The surface covered by the binder lay on a lysozyme inhibitor LprI N-terminal domain-containing protein from Microvirga. It was built mostly from helices, with stretches of nonpolar side chains among polar and charged ones.

Target sequence: MLAAGCLVASLIVGPSVEADEFDPLTVFEEARALNDQWQVCAASVIRGRLQANQTAEQLAEQAFERCRARQDSLNRFLVKRVGSQSAGNVIALLLEKYQSGLIAAIAELRTRE

The starting point was a 63-residue minibinder: DEEESEVEEILRVMKRDARKRNFEEEAAKAMDRRIEREVAKGGGGEKILKKLLFFYLFLFFFP

Co-folded model of the target and the binder:
Amino acid sequence: MLAAGCLVASLIVGPSVEADEFDPLTVFEEARALNDQWQVCAASVIRGRLQANQTAEQLAEQAFERCRARQDSLNRFLVKRVGSQSAGNVIALLLEKYQSGLIAAIAELRTRE
Amino acid sequence: DEEESEVEEILRVMKRDARKRNFEEEAAKAMDRRIEREVAKGGGGEKILKKLLFFYLFLFFFP
Repeated sequence: MLAAGCLVASLIVGPSVEADEFDPLTVFEEARALNDQWQVCAASVIRGRLQANQTAEQLAEQAFERCRARQDSLNRFLVKRVGSQSAGNVIALLLEKYQSGLIAAIAELRTRE
Repeated sequence: DEEESEVEEILRVMKRDARKRNFEEEAAKAMDRRIEREVAKGGGGEKILKKLLFFYLFLFFFP
């Protein structure tokens, strides 16, 4: 399953067979499952560790480090569909969003106990 | 059965907080940088629009 990105760029001529436009909605739906797995992994790392002697920031960082394989799976899918630069930009923004959200979630859930 | 509320609650708070925080501002900055780069290259408008649509879908519709 080769992503012939270079070929597509070289063949920027009218009706290209391999240069068919990606469908953003289809890519979004397929990526959603991988993204959900990434977030579930991070939350699962935190399960049972809310009371650990670490800051919320430290726990969240560890969770996403342990879930790097899930991040990489989403990244590889995105690279095939939109190229490595666009994929990297999206992944970096999502990681920042999710890590900040996990920090907040840990802090909030700690106050309930 | 009665377990697991912890993982689900962690996810719920993560997604709620992410929707409300500065994500919109950061997405706008990233989009502006990308537009500036593509304009500097003199790229075609259609290519830029499709990349922005994809970027938009991922940044604003992933809760």

Every structure and outcome here reflects a computed picture of the interface, and none was measured at the bench.

Introducing M14W + F58I gave a predicted improvement over the starting design, which could not be placed reliably on the target. The binder's Trp14 settled against the target's Gln39, Ala42, Phe64, Tyr98, Gly101 and Leu102 and hydrogen-bonded to the Tyr98 backbone, while its Ile58 met the target's Val90. A broad ring with a hydrogen-bond donor plausibly made a good anchor, although the substitutions were not separated. This design became the baseline.

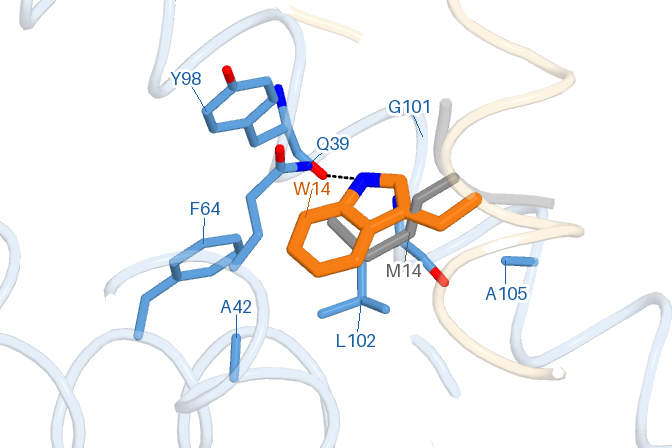
M14W beside the target's Gln39, Phe64, Tyr98 and Leu102, with the old side chain gray, the new one orange and target residues blue. Only one of the repeated predictions is pictured each time, with dashes for its possible hydrogen bonds; some don't hold up in repeat predictions, and the text doesn't count them.

D17I + E26K pushed predicted binding upward. The binder's Asp17 had only grazed the target's Ala104 and Ala105, whereas Ile17 rested on both, and their methyl groups probably suited a nonpolar neighbor better than a carboxylate. Binder position 26 made no lasting contact either way, and the binder's Arg21 gained hydrogen bonds to the target's Ser100. Both substitutions were kept.

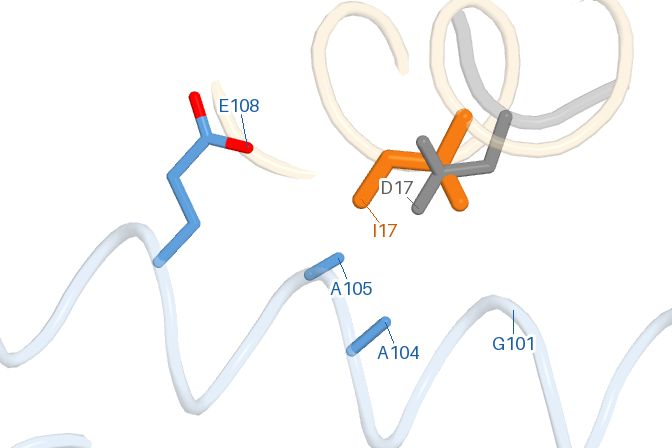
D17I near the target's Gly101, Ala104, Ala105 and Glu108.

The binder bearing L57F + F62H was predicted to stick about as well as the baseline, which stayed in place. Its Leu57 had lain on the target's Pro24 and Phe28, and its Phe62 on the target's Phe28, Ala31, Arg32, Asn35 and Leu94. Neither replacement held a contact, and the pose shifted. A new salt bridge from the binder's Glu25 to the target's Lys97 may have offset part of the loss.

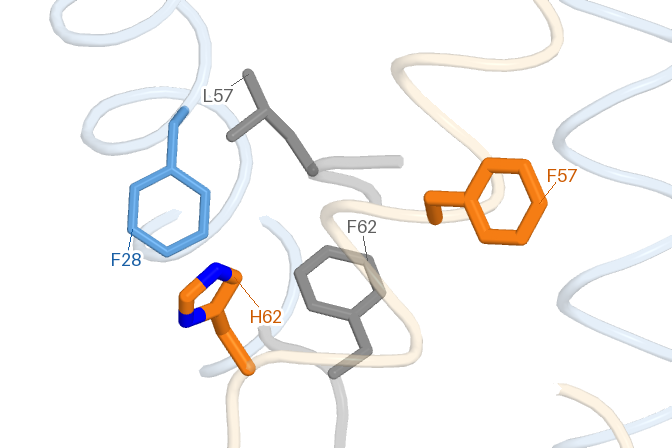
L57F and F62H near the target's Phe28, with the old binder laid onto the new pose.

L59V, considered next, left predicted binding about where it was and was not kept. The binder's Leu59 had only brushed the target's Leu93, so shortening it probably cost little. Val59 hydrogen-bonded to the target's Lys97 through its backbone, which required no particular side chain.

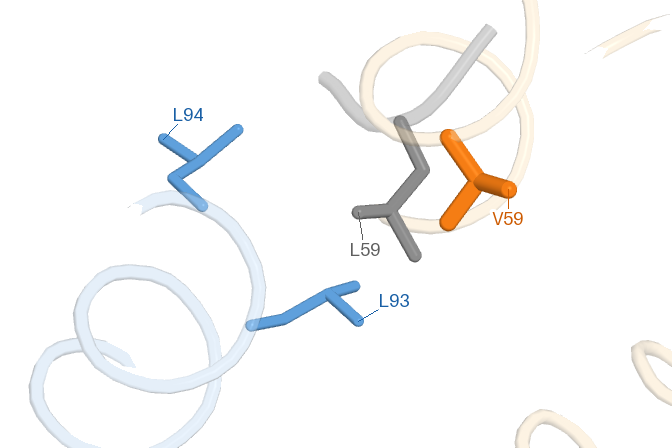
L59V near the target's Leu93 and Leu94.

The computed effect of I58M on binding was neutral. The binder's Ile58 sat on the target's Leu94 in this baseline, while the longer, flexible Met58 reached the target's Ala31, Leu78 and Val90 instead. One nonpolar fit seemed to have been traded for another, and the baseline was unchanged.

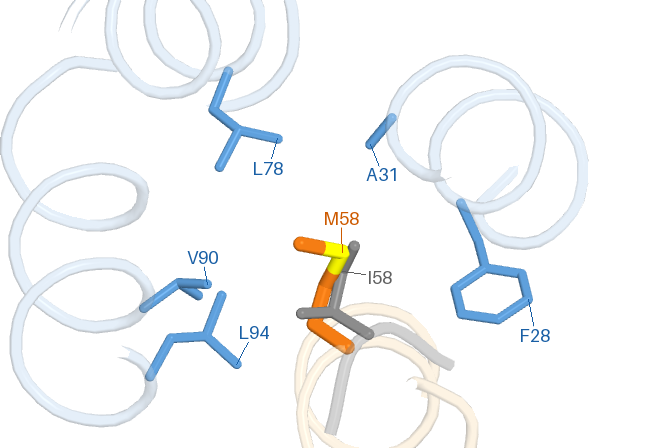
I58M among the target's Phe28, Ala31, Leu78, Val90 and Leu94.

Introducing I10K + L57M brought a steep predicted decline in binding and was rejected. No reliable pose remained. The binder's Ile10 had nestled against the target's Ala43, Ile46 and Leu109, and its Leu57 against the target's Pro24 and Phe28. Forcing a charge into the first of these nonpolar patches was the likelier cause, since methionine was a mild replacement, but neither substitution was tested alone.

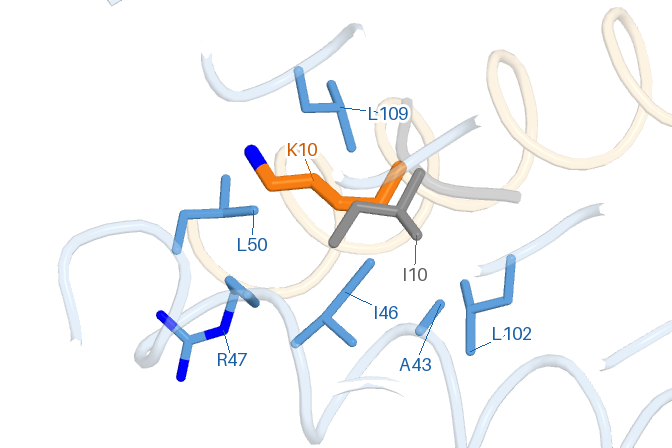
I10K among the target's Ala43, Ile46, Leu102 and Leu109.

W14V + K51T pushed modelled binding downward and was dropped. The binder's Val14 still touched the target's Tyr98, Gly101 and Leu102, but lost Gln39, Ala42, Phe64 and the backbone hydrogen bond. The binder's Arg21 also let go of the target's Ser100. Because binder Lys51 had merely skimmed the target's Val82 and Ser86, removing the large ring was the more plausible explanation.

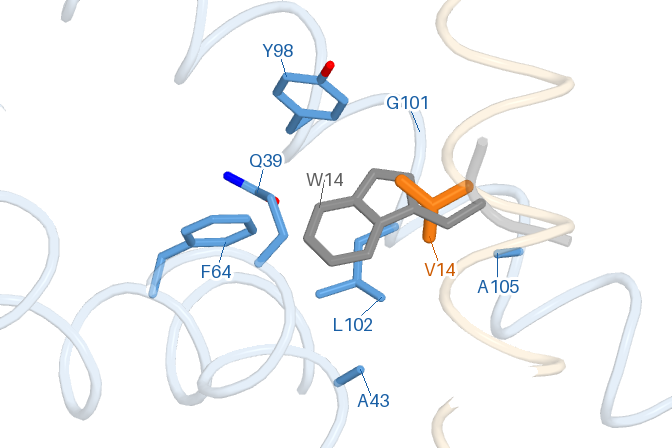
W14V beside the target's Gln39, Phe64, Tyr98 and Leu102.

The binder bearing I17H + F54L was expected to hold about as well as the baseline and did not replace it. Its His17 retained the target's Ala104 and Ala105, added Gly101 and hydrogen-bonded to Glu108, so this site could apparently accept a polar ring. Its Leu54 touched the target's Val27 and Phe28, where Phe54 had spanned Phe22, Val27, Leu78 and Val82. Gains and losses may have cancelled.

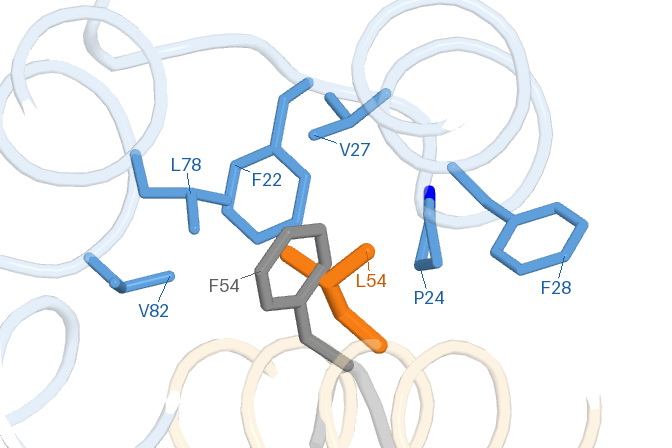
F54L near the target's Phe22, Val27, Phe28, Leu78 and Val82.

V13T + R16H + F23Y left computed binding essentially alone and was set aside. The binder's Thr13, shaped much like valine, preserved contact with the target's Ala105, Glu108 and Leu109. Its His16 gave up the salt bridge from Arg16 to the target's Glu108, but also escaped the like charge of the target's Arg112, perhaps an even exchange. Binder position 23 had no persistent contact before or after.

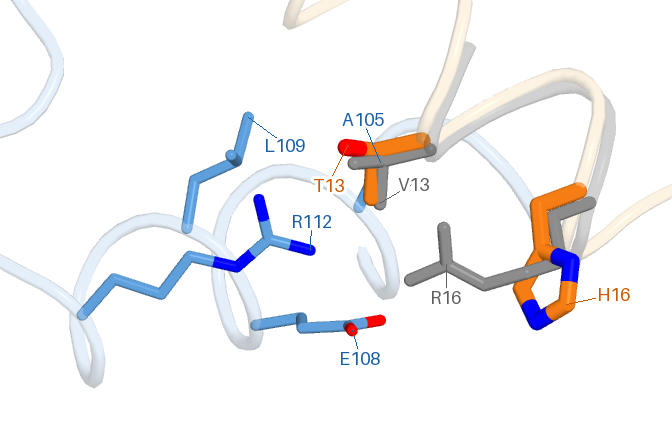
V13T and R16H near the target's Ala105, Glu108, Leu109 and Arg112.

The predicted effect of V7P + E9L + F54W was neutral, so the baseline stood. The binder's Pro7 added the target's Ala43 and Ser44 to an existing contact with Arg47. Its Leu9 stayed on the target's Leu109 but could not form the salt bridge to Arg112. The pose shifted, and the binder's bulkier Trp54 lay on the target's Pro24 and Phe28, away from the patch that phenylalanine had occupied.

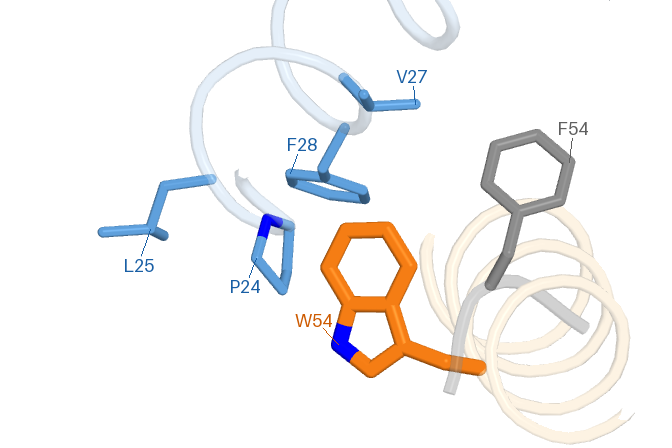
F54W near the target's Pro24, Leu25, Val27 and Phe28, with the old binder laid onto the new pose.

Introducing F54D + F55Y produced no clear change in predicted binding, and neither was kept. The binder's Asp54 lost all steady contact, as might be expected of a charge replacing a ring on a nonpolar patch. The pose moved, and binder position 55 went from the target's Ser86 and Val90 to its Phe28. The contacts did not explain why this cost so little.

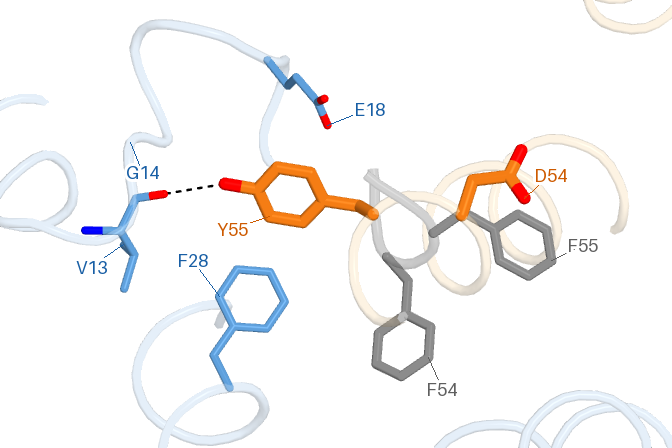
F54D and F55Y with the target's Val13, Gly14, Glu18 and Phe28, the old binder laid onto the new pose.

F23M + K47T + I58M pushed predicted binding upward and became the baseline. The binder's Met58 left the target's Leu94 for Phe28, Ala31, Leu78 and Val90. The binder also gained contacts from Glu25 to the target's Lys97, Phe54 to Val90 and Phe55 to Asn89. Yet I58M alone had been neutral, and binder positions 23 and 47 made no steady contact, so the benefit may have come indirectly from the combination.

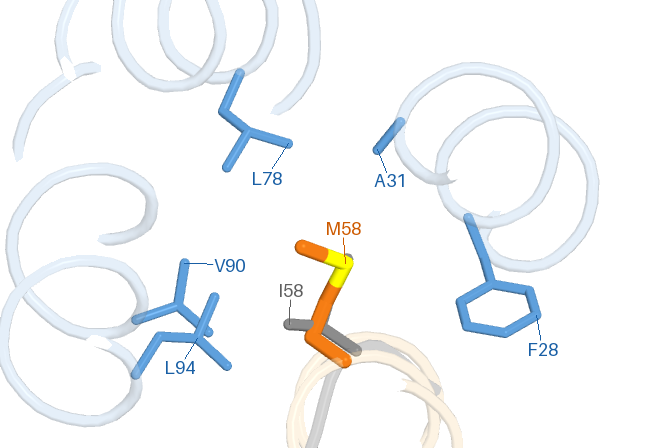
I58M beside the target's Phe28, Ala31, Leu78, Val90 and Leu94.

The binder bearing E9P + L11F + L57V was predicted to stick far worse than the baseline and was discarded. Its Pro9 lost the salt bridge to the target's Arg112 and nearly left Leu109. Its Phe11 kept only the target's Gln39, where leucine had also covered Val40 and Ala43, and its Val57 lost the target's Pro24, Leu25 and Phe28. Proline may have distorted the first helix, but with contacts lost along two helices, no single cause could be assigned.

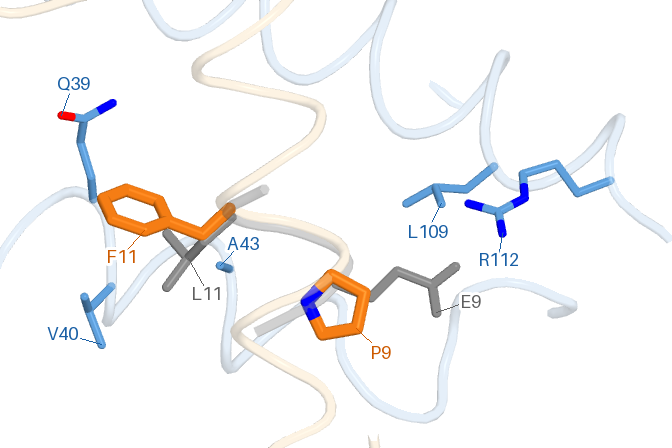
E9P and L11F near the target's Gln39, Val40, Ala43, Leu109 and Arg112.

A18N, considered on its own, improved modelled binding and was carried forward. The binder's Ala18 had made no lasting contact, while Asn18 lightly touched the target's Gln39, Lys97, Tyr98 and Gly101. The backbone of the binder's Pro63 also gained a hydrogen bond to the target's Gln39. A small amide may have suited this partly polar spot, though such faint contacts only partly explained the gain.

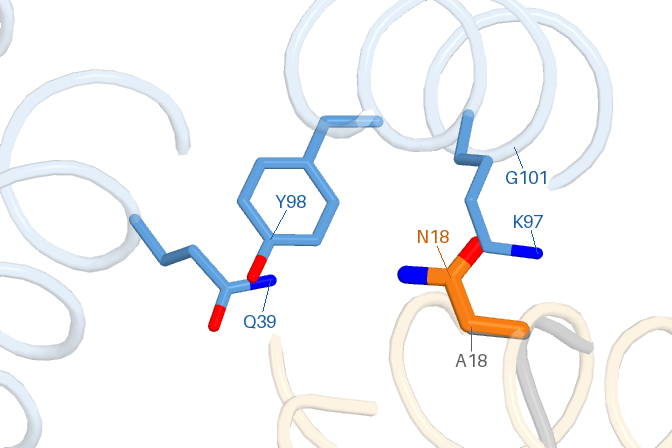
A18N near the target's Gln39, Lys97, Tyr98 and Gly101.

The computed effect of V7A + G42E was positive, and both entered the baseline. The binder's Ala7 touched the target's Arg47, as valine had. Its Gly42 had scarcely reached the target's Gln85, whereas Glu42 lay against Gln85 and Ser86 and hydrogen-bonded to Ser86 and Asn89, while the binder's Glu38 lost its bond to that asparagine. A carboxylate plausibly suited these polar donors, though its contribution was not isolated.

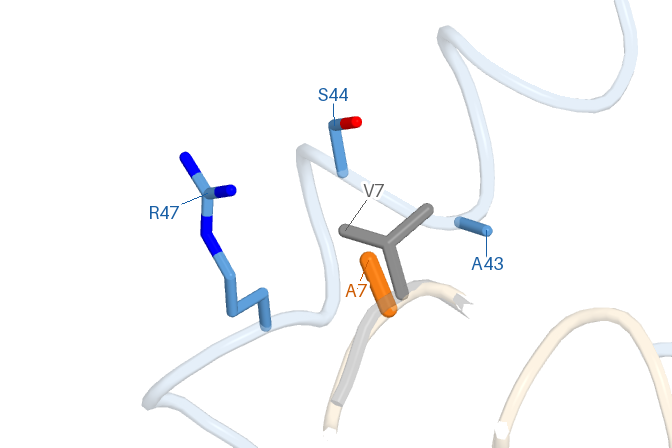
V7A near the target's Ala43, Ser44 and Arg47.

Introducing K15Q + F54V led to a predicted decline in binding and was rejected. The binder's Gln15 exchanged a salt bridge with the target's Asp36 for a hydrogen bond to Gln39. Its Val54 reached only the target's Pro24 and Val27, losing Phe22, Leu78, Val82 and Val90. Designs with leucine, tryptophan or aspartate there had held level against an earlier baseline, so the lost salt bridge may have mattered as much as the ring.

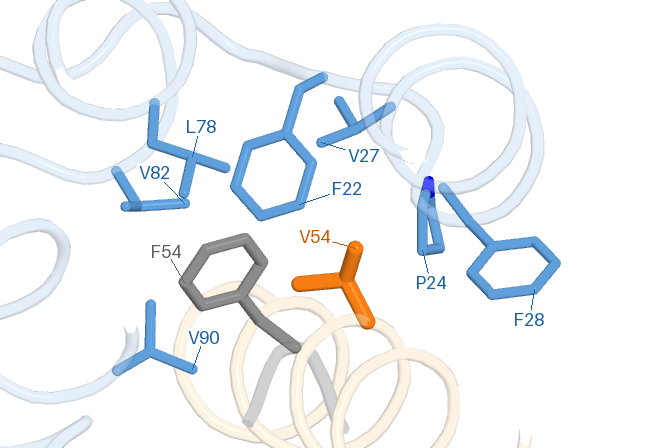
F54V near the target's Phe22, Pro24, Val27, Leu78, Val82 and Val90.

L53Q moved predicted binding neither way and was not adopted. The binder's Gln53 leaned on the target's Pro24 just as Leu53 had, suggesting that this small contact did not demand a fully nonpolar side chain.

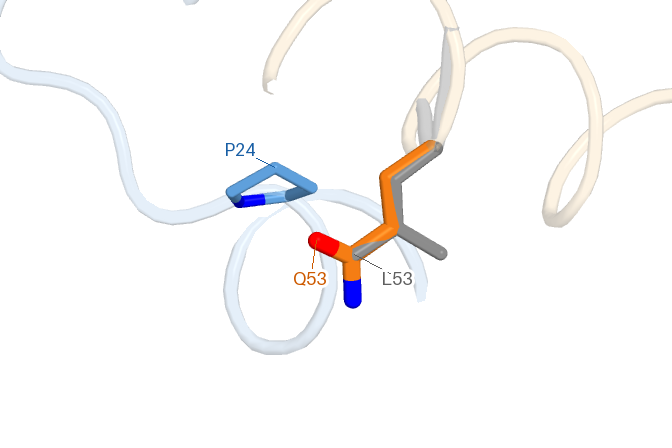
L53Q beside the target's Pro24.

The binder bearing E2I + S5L was expected to stick about as well as the baseline, which was retained. Neither binder position engaged the target before or after, so the added hydrophobic groups apparently had nothing to cover.

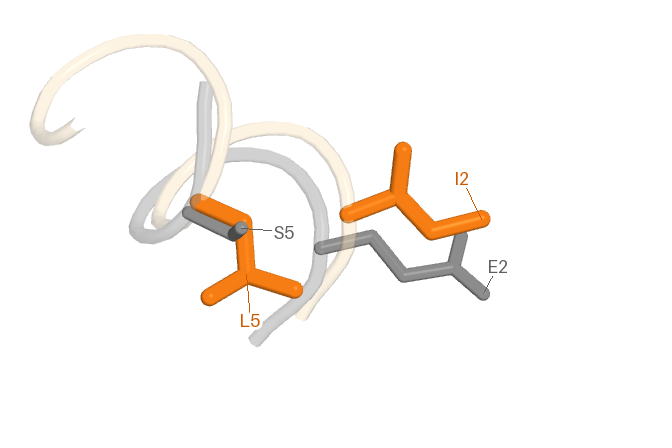
E2I and S5L, with no target residue close enough to be drawn.

The best design overall carried V7A + M14W + D17I + A18N + F23M + E26K + G42E + K47T + F58M. It had a confidently modelled interface and far better predicted binding than the start.

Final sequence: DEEESEAEEILRVWKRINRKRNMEEKAAKAMDRRIEREVAKEGGGETILKKLLFFYLMLFFFP

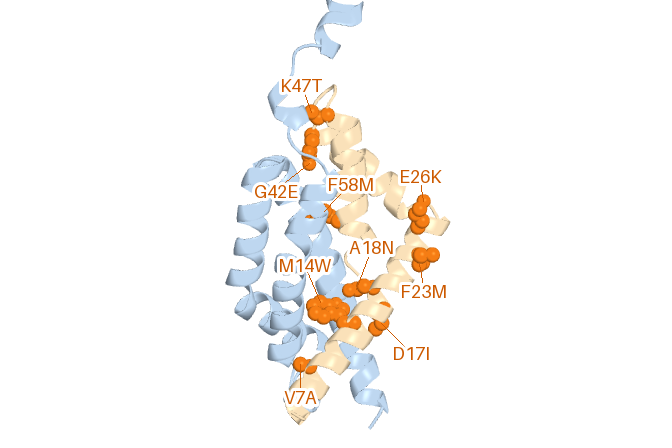
The whole final complex, with the target pale blue, the binder pale orange and side chains that differ from the start as orange spheres.

Overall, the predictions favored a binder that covered two largely nonpolar regions of the target. On the binder's first helix, they favored a large aromatic at 14 against the target's Phe64, Tyr98 and Leu102, and aliphatic side chains at 10 and 11 around the target's Ala43. Isoleucine or histidine at binder position 17 fitted over the target's Ala104 and Ala105. At the binder's other end, Phe54, Phe55, Leu57, Met58 and Phe62 covered the region around the target's Phe28, Leu78 and Val90, although this end tolerated several replacements, sometimes by shifting.

Around these regions, the favored design placed polar partners: binder Asn18 near the target's Gln39, Glu42 at Ser86 and Asn89, Lys15 opposite Asp36, and Glu25 opposite Lys97. The predictions argued against a charge at binder position 10, a small side chain at 14, proline at 9 or bulk at 11, and giving up Lys15 and Phe54 together. They also advised caution at 57, which changed in both of the steepest declines. All of these warnings came from combined substitutions and remained inferences.